The starting design is an 83-residue helical minibinder that lays its first helix across a Bacillota acylphosphatase, while its other helices meet the target's N-terminal segment.

Target sequence: MNFFKKFQTKYPKNPISATTEPLPIGDEVRMHYRFTGLVQGVGFRVEMWRRAMNMKLTGWVKNNFDGSVDAELQGPRQRIEKLIQQMHEIPRIHIETMDCQEIPLQEESEFELLNY

Starting design: MTLEEIRKELFILNNKIEDFFTMKYRPGRYNEEGQEILDKLNSMTDEERERYLEEDLEKEQPEWYKLYKKLKAEEEAAEKAAQ

Here is the predicted structure of the unmutated complex.
């Protein structure tokens, strides 16, 4: 399937909120996720990156050659869970499976978009 | 190039194109012009939108577009030869 046919956009008219609600506070955790489904070619990495920046989470996200997406998110658990909930709500993204596991914390100051 | 090599190159290029479009064509919390563009895209048929995005890449990232078309043609030829 050609790229432009897959990148069909039905963007919601409302912007992604820079929420005015206080960000949840709590002990930091680090989570690894693997997503399958319609998760590549639909803006998944940028949408996660933007939300991670807004919620002050660190980590990274990358497309895998097999069509899945891996991500690591570090910060307060409630923020990570909120970000994941928001990812499921993006209309052009369709997550069929999501495996997750807690992993050791890392020294890290940003959230990275990885290209490969 | 082998089929596998072509597909790896397309994978890398497609990731760049995806990021370009997602940064450009998203609901912008700070960009009213972005909202107008999204309204236009959402009013199109799927075929119109596909063509619009292809023309936009050709205009804004012509070297990526040329490479994309070349690699897609090579992929199709390699897939046919393998049947």
């Amino acid at each position: 399937m050609n790229f432009f046919k897959k990148f069909q956009t039905k963007y919601p008219k409302n912007p992604i909120s820079a929420t005015t609600e206080p960000l949840p506070i709590g002990d930091e955790v680090r989570m690894h996720y693997r997503f399958t489904g319609l998760v590549q070619g639909v803006g998944f990495r940028v949408e996660m990156w933007r939300r991670a920046m807004n919620m002050k989470l660190t980590g990274w996200v990358k497309n895998n050659f097999d069509g899945s997406v891996d991500a690591e998110l570090q910060g307060p658990r409630q923020r990570i869970e909120k970000l994941i909930q928001q990812m499921h709500e993006i209309p052009r993204i369709h997550i069929e499976t999501m495996d997750c596991q807690e992993i050791p914390l890392q020294e890290e100051s940003e959230f990275e978009l990885l290209n490969y | 190039m082998t089929l596998e090599e072509i597909r790896k190159e397309l994978f890398i290029l497609n990731n760049k194109i995806e990021d370009f479009f997602t940064m450009k064509y998203r609901p912008g919390r700070y960009n009213e012009e972005g909202q107008e563009i999204l309204d236009k895209l959402n009013s199109m048929t799927d075929e119109e939108r596909e063509r619009y995005l292809e023309e936009d890449l050709e205009k804004e990232q012509p070297e990526w577009y040329k490479l994309y078309k070349k690699l897609k043609a090579e992929e199709e030829a390699a897939e046919k030869a393998a049947q």

All structures here are computed, and each outcome reflects a prediction of interface quality, not a measurement.

On binder helix 1, Phe11 rests on target Asn63, Asn64, Phe65 and Tyr116, Asn15 hydrogen-bonds to target Arg45 and Asn63, and Glu18 reaches the target's Gly41–Gly43 loop. Binder Phe21 and Tyr68 cover target Phe3 and Phe4. Each mutant is made from the template, the best design so far, and compared with it. Residues belong to the binder unless marked as the target's.

## Mutant 1

Problem: What does Phe11Asp + Arg26Met do?

Solution: The predicted effect is negative, and the binder cannot be placed reliably. Trading helix 1's packed ring for a small charged group is a plausible cause, but loop residue Arg26, beside target Arg50, changes too.

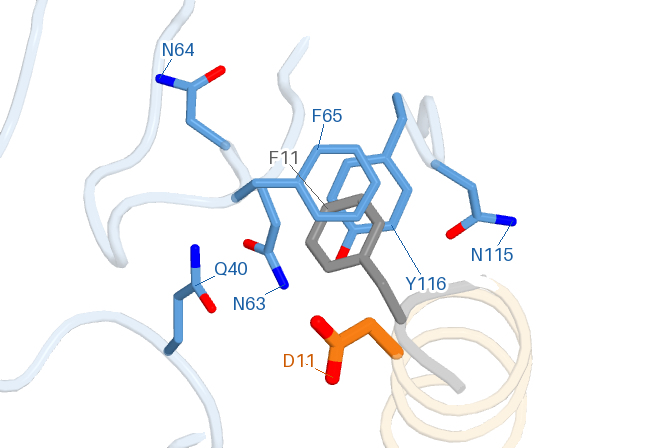
Phe11Asp near target Asn63, Asn64 and Phe65, with the old side chain gray, the new one orange and target residues blue. Throughout, dashed lines are the polar contacts of just the one model drawn; a bond that most other predictions lack is treated as absent in the text.

## Mutant 2

Problem: How does Arg29Gln + Leu57Tyr fare?

Solution: Predicted binding is essentially unchanged. Loop position 29 gives up only marginal contacts, and Tyr57 in helix 3 lies against target Phe4 as leucine does.

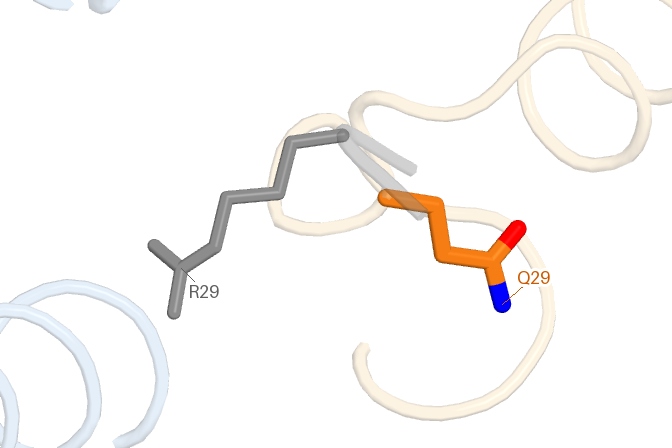
Arg29Gln, with the old binder laid onto the new pose and no target residue near enough to draw.

## Mutant 3

Problem: What follows from Tyr25Leu + Arg29Ser?

Solution: The modelled interface improves, and this becomes the template. Position 25, ending helix 1, loses its packing on target Tyr11, while Ser29 only grazes target Pro15, Ile16 and Ser17. Hydrogen bonds also disappear elsewhere, so the contacts do not explain the gain.

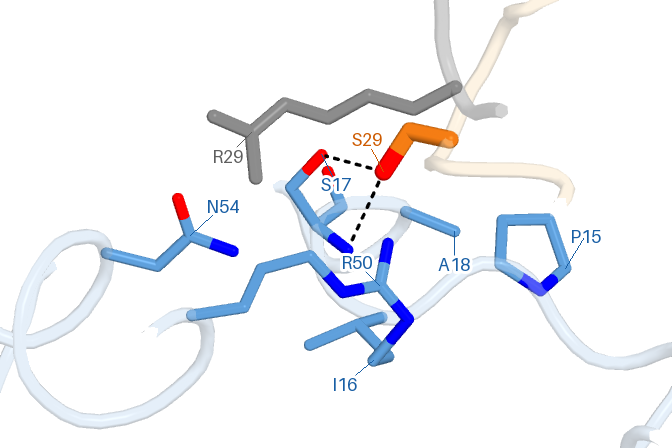
Arg29Ser near target Pro15, Ile16 and Ser17.

## Mutant 4

Problem: How does the complex respond to Asn15Tyr + Lys16Asn?

Solution: The pair is predicted to destabilize it severely, leaving no dependable pose. In the template, Asn15 hydrogen-bonds to target Asn63 and, through its backbone, target Arg45, whereas Lys16 merely brushes target Asn115. The bulky ring at 15 is the likelier culprit.

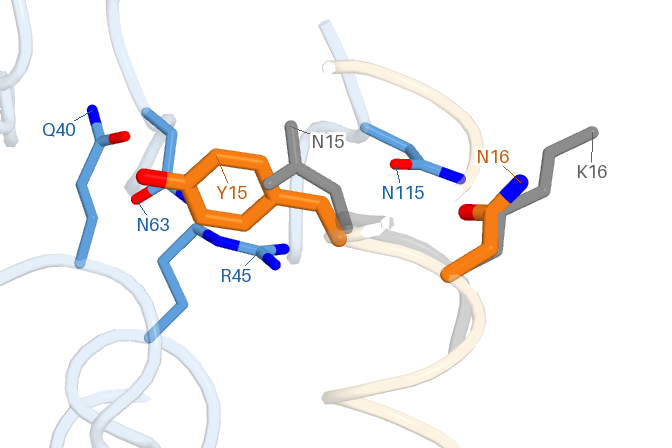
Asn15Tyr + Lys16Asn laid onto the template's pose, near target Arg45, Asn63 and Asn115.

## Mutant 5

Problem: What about Asn15Arg alone?

Solution: Predicted binding is sharply reduced, and placement is again uncertain. Arginine and tyrosine are both much larger than asparagine, suggesting that the space by target Arg45 and Asn63 suits a compact hydrogen-bonding group. Arginine may also repel target Arg45.

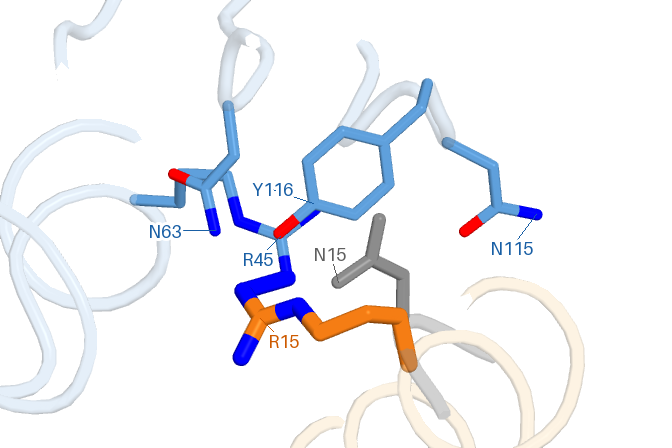
Asn15Arg beside target Arg45 and Asn63.

## Mutant 6

Problem: What is the effect of Lys16Tyr + Glu54Asp?

Solution: The pair is predicted to be tolerated. Tyr16 settles against target Asn115, while the shorter Asp54 in helix 3 loses target Phe4. The pose shifts and sheds contacts with target Phe3, so gains and losses may cancel.

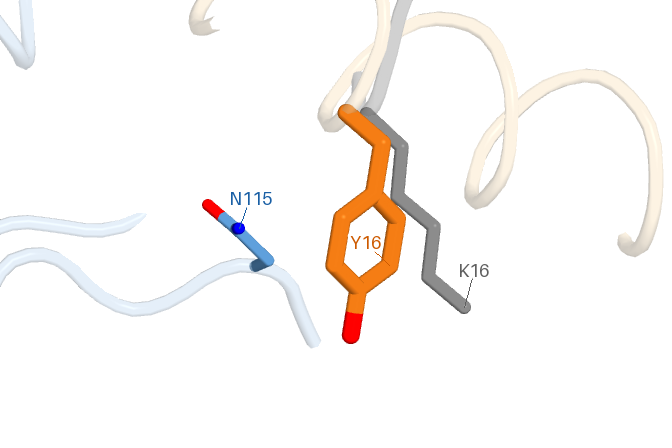
Lys16Tyr beside target Asn115.

## Mutant 7

Problem: How does Ile12Gln compare with the template?

Solution: The predicted effect is neutral. Gln12 in helix 1 leans on target Tyr116, which isoleucine only skims, but the closer contact brings no clear benefit.

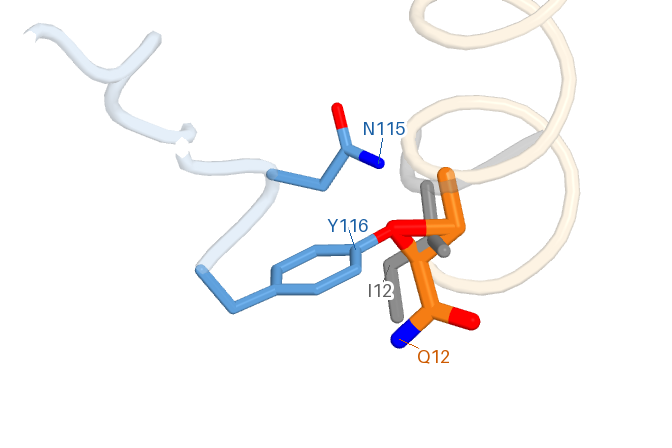
Ile12Gln near target Asn115 and Tyr116.

## Mutant 8

Problem: What happens with Arg7Ala + Glu18Asp?

Solution: The modelled interface deteriorates badly, and no trustworthy pose emerges. The template's Glu18 hydrogen-bonds to the backbone of target Gly41, Val42 and Gly43 and forms a salt bridge with target Arg45. Aspartate keeps the charge but may not reach, although removing Arg7 could also be responsible.

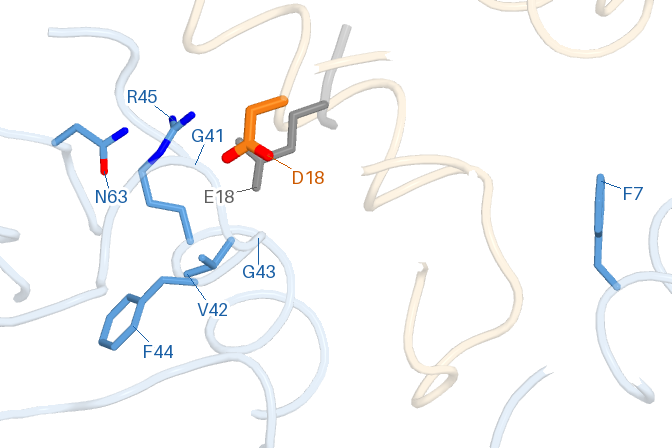
Glu18Asp by target Gly41, Val42, Gly43 and Arg45.

## Mutant 9

Problem: What does Arg7Val do by itself?

Solution: It is predicted to be highly damaging, with the binder's position unresolved. Arg7 in helix 1 makes only glancing contact with target Phe65, so the contacts offer little explanation. The previous loss therefore cannot be pinned on Glu18Asp.

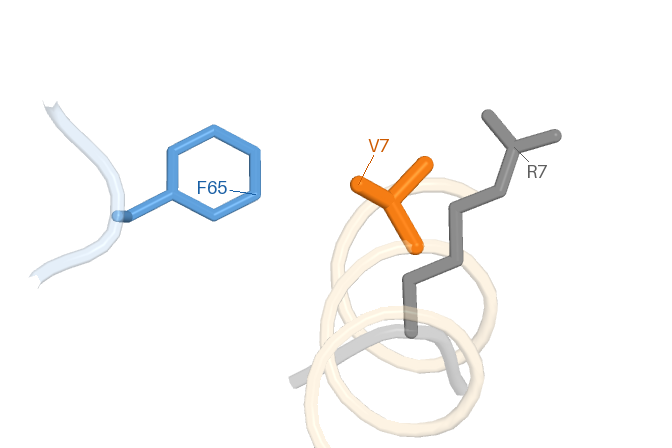
Arg7Val near target Phe65.

## Mutant 10

Problem: How does Phe11Val fare?

Solution: The predicted effect is strongly negative, and the binder finds no reliable seat. Valine is hydrophobic but probably too small to span target Asn63, Asn64 and Phe65 as the ring does. The earlier aspartate also lacks that broad surface.

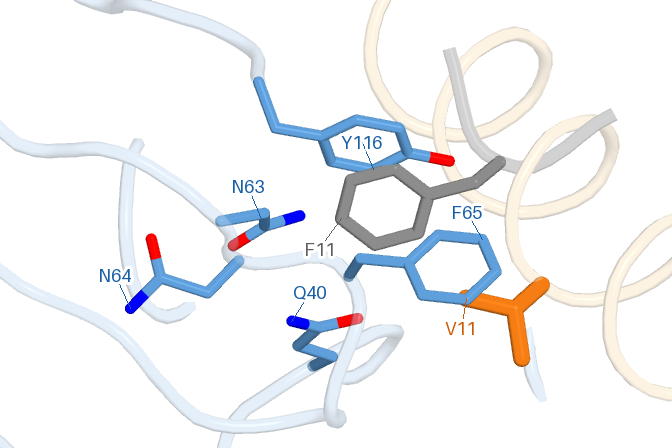
Phe11Val facing target Asn63, Asn64 and Phe65.

## Mutant 11

Problem: What comes of Leu53Tyr?

Solution: Predicted binding is reduced. This helix 3 position switches from target Phe4 to target Phe7, and Phe21 loses target Phe3. The larger ring may disturb the hydrophobic cluster, outweighing new helix 2 contacts with target Lys10 and Lys13.

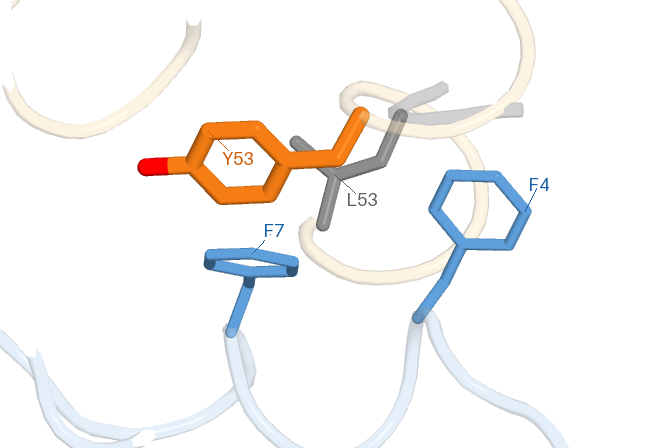
Leu53Tyr with target Phe4 and Phe7.

## Mutant 12

Problem: How does Ile17Met affect the complex?

Solution: It is predicted to stabilize the complex and is carried forward. Both side chains contact target Phe3 from helix 1. Flexible, unbranched methionine may fit that ring better, though it gains no new partner.

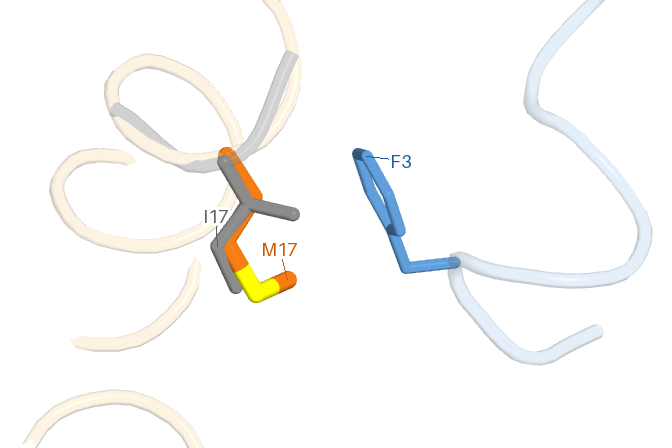
Ile17Met beside target Phe3.

## Mutant 13

Problem: What results from Asp19Val + Ser43Ala?

Solution: Predicted binding is improved, and both mutations join the template. Position 19 in helix 1 gives up its salt bridge with target Arg45, keeps target Val46 and adds target Leu113, a hydrophobic patch that plausibly suits valine. Asn15 gains a hydrogen bond to the target's Asn115 backbone, and Glu18 one to target Asn63. Position 43 in helix 2 makes no lasting contact either way, so Val19 is the likelier contributor, though it is not tested alone.

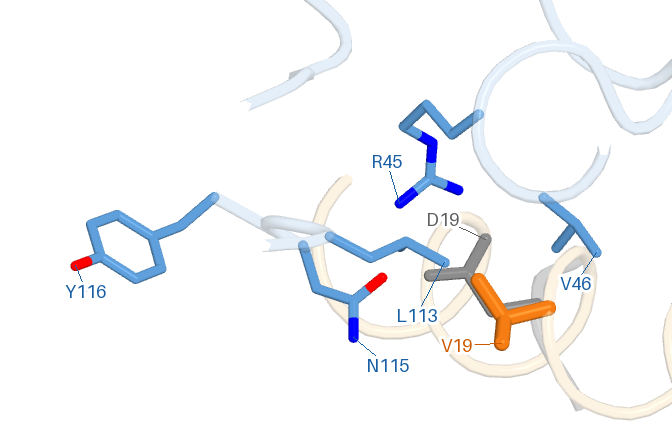
Asp19Val near target Arg45, Val46 and Leu113.

## Mutant 14

Problem: What does Leu57Trp do?

Solution: The modelled interface deteriorates. Trp57 still touches target Phe4, but Glu50 and Tyr68 lose that ring, and Tyr68 loses its hydrogen bond to the target's Phe3 backbone. Tyrosine is tolerated here in an earlier pair, so the still larger indole may crowd its neighbours.

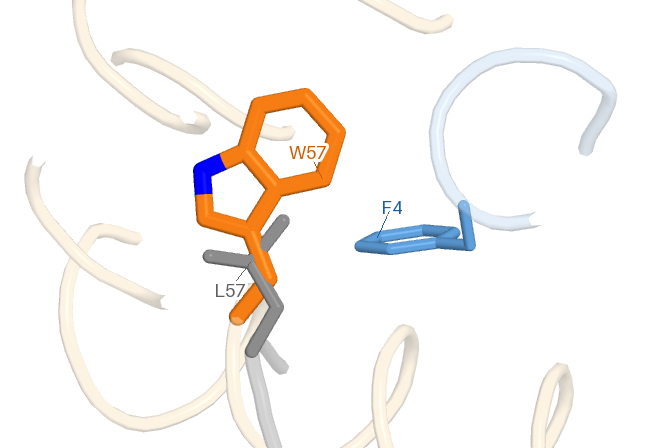
Leu57Trp beside target Phe4.

## Mutant 15

Problem: How does Asn14Asp + Glu18Thr turn out?

Solution: Predicted binding is greatly reduced. Asp14 keeps target Phe3 and adds a salt bridge to target Lys6, but Thr18 retains only target Phe7. Losing glutamate's bonds to the target's Gly41–Gly43 loop, Arg45 and Asn63 probably dominates, as threonine is short and uncharged.

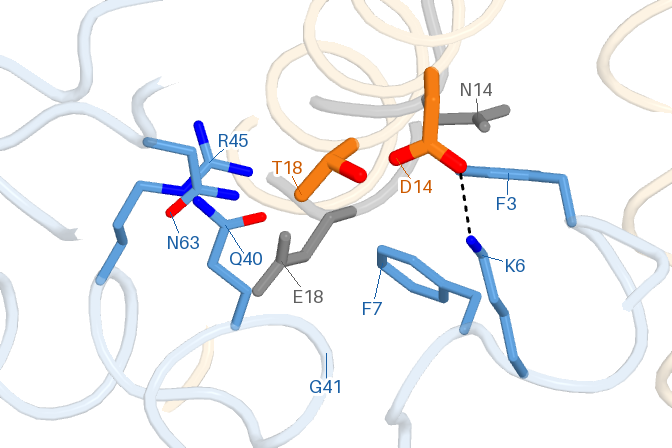
Asn14Asp + Glu18Thr among target Phe3, Lys6, Gly41 and Arg45.

## Mutant 16

Problem: What is the outcome of Asn14Tyr + Lys72Glu?

Solution: Predicted binding is about the same. Tyr14 keeps target Phe3 and adds target Met1, while positions 72 and 68 in helix 4 lose hydrogen bonds to the target backbone. These changes may offset each other.

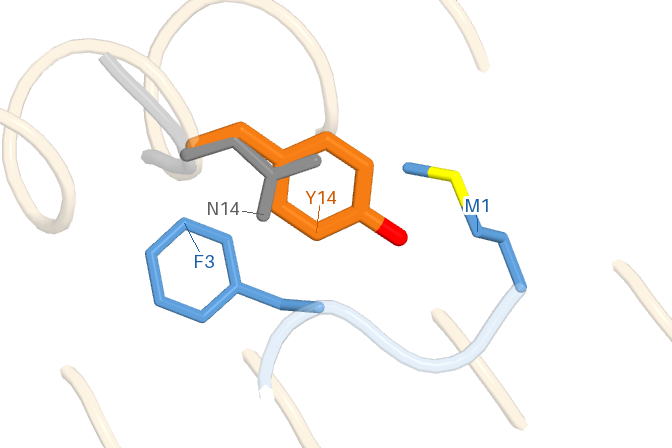
Asn14Tyr near target Met1 and Phe3.

## Mutant 17

Problem: What follows from Arg26Tyr?

Solution: The mutation is predicted to be advantageous and enters the template. Arg26 sits near the like-charged target Arg92, whereas Tyr26 packs against target Arg92 and Pro12. It keeps hydrogen bonds to target Thr9 and Arg50 and adds one to the target's Lys10 backbone. A neutral ring probably relieves repulsion while preserving polar contacts.

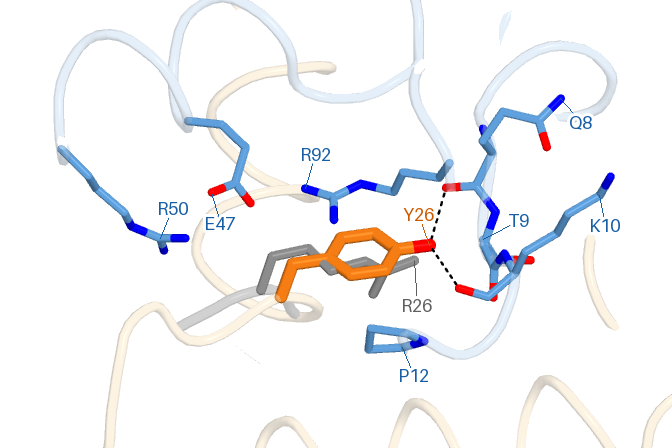
Arg26Tyr among target Thr9, Lys10, Pro12, Arg50 and Arg92.

## Mutant 18

Problem: How does Tyr26Gln + Leu41Glu compare?

Solution: The predicted effect is negative. Gln26 holds none of tyrosine's contacts, and Glu41 in helix 2 loses leucine's packing on target Thr9. Either loss could matter, and a new salt bridge from Asp39 to target Lys13 apparently does not compensate.

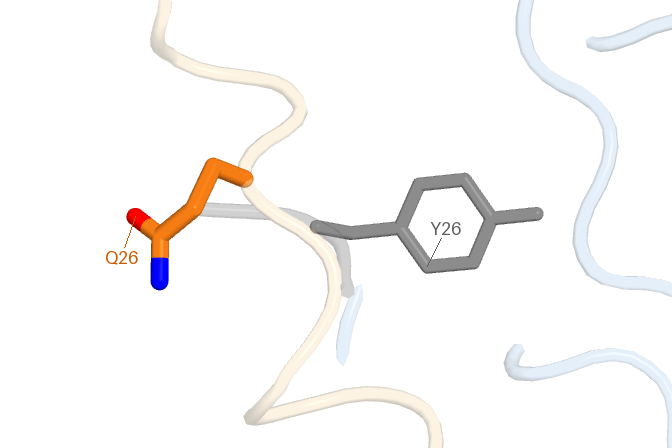
Tyr26Gln, with the old binder laid onto the new pose and no target residue within drawing range.

## Mutant 19

Problem: What happens with Glu18Leu + Val19Phe?

Solution: The pair is predicted to destabilize the complex greatly, and its arrangement becomes uncertain. Leucine cannot make glutamate's side-chain hydrogen bonds or salt bridge, and phenylalanine may overfill the patch at target Val46 and Leu113. Their effects cannot be separated.

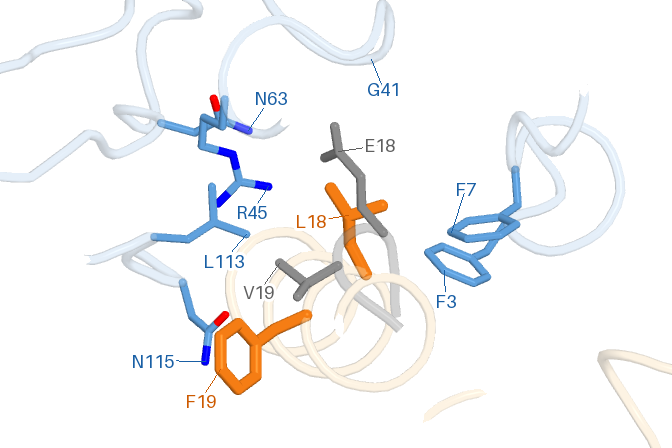
Glu18Leu + Val19Phe near target Gly41, Arg45 and Leu113.

## The final design

The best design is mutant 17, carrying Ile17Met + Asp19Val + Tyr25Leu + Arg26Tyr + Arg29Ser + Ser43Ala. Its interface is modelled with confidence, and predicted binding is much improved over the start.

Final sequence: MTLEEIRKELFILNNKMEVFFTMKLYPGSYNEEGQEILDKLNAMTDEERERYLEEDLEKEQPEWYKLYKKLKAEEEAAEKAAQ

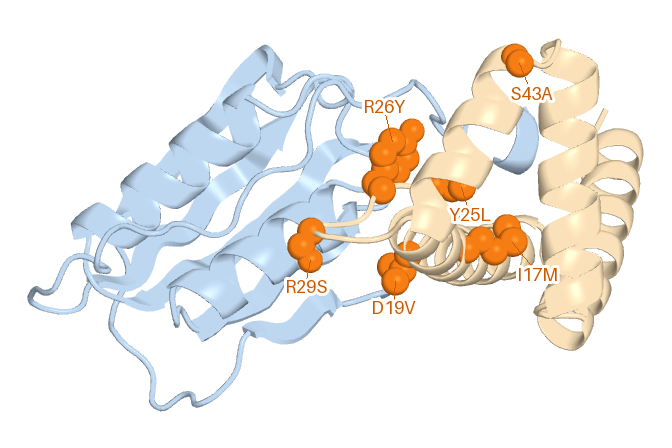
The final complex, with the target pale blue, the binder pale orange and side chains that differ from the start as orange spheres.

## What this target wants

The predictions favor an interface carried by helix 1: a broad ring at 11 against target Asn63–Phe65, a compact amide at 15, and glutamate at 18 reaching the target's Gly41–Gly43 backbone and Arg45, although Glu18 is only ever changed in pairs. They also favor keeping Arg7, for reasons the contacts leave unclear.

Around that core, they favor methionine at 17 on target Phe3, probably a small hydrophobic residue at 19 by target Val46 and Leu113, and tyrosine at 26 beside target Arg92. Leucines at 53 and 57 suit target Phe4, while positions 12, 14 and 16 allow some variation. They disfavor small residues at 11, bulky ones at 15, shorter or nonpolar ones at 18, and crowding target Phe4 with tyrosine at 53 or tryptophan at 57.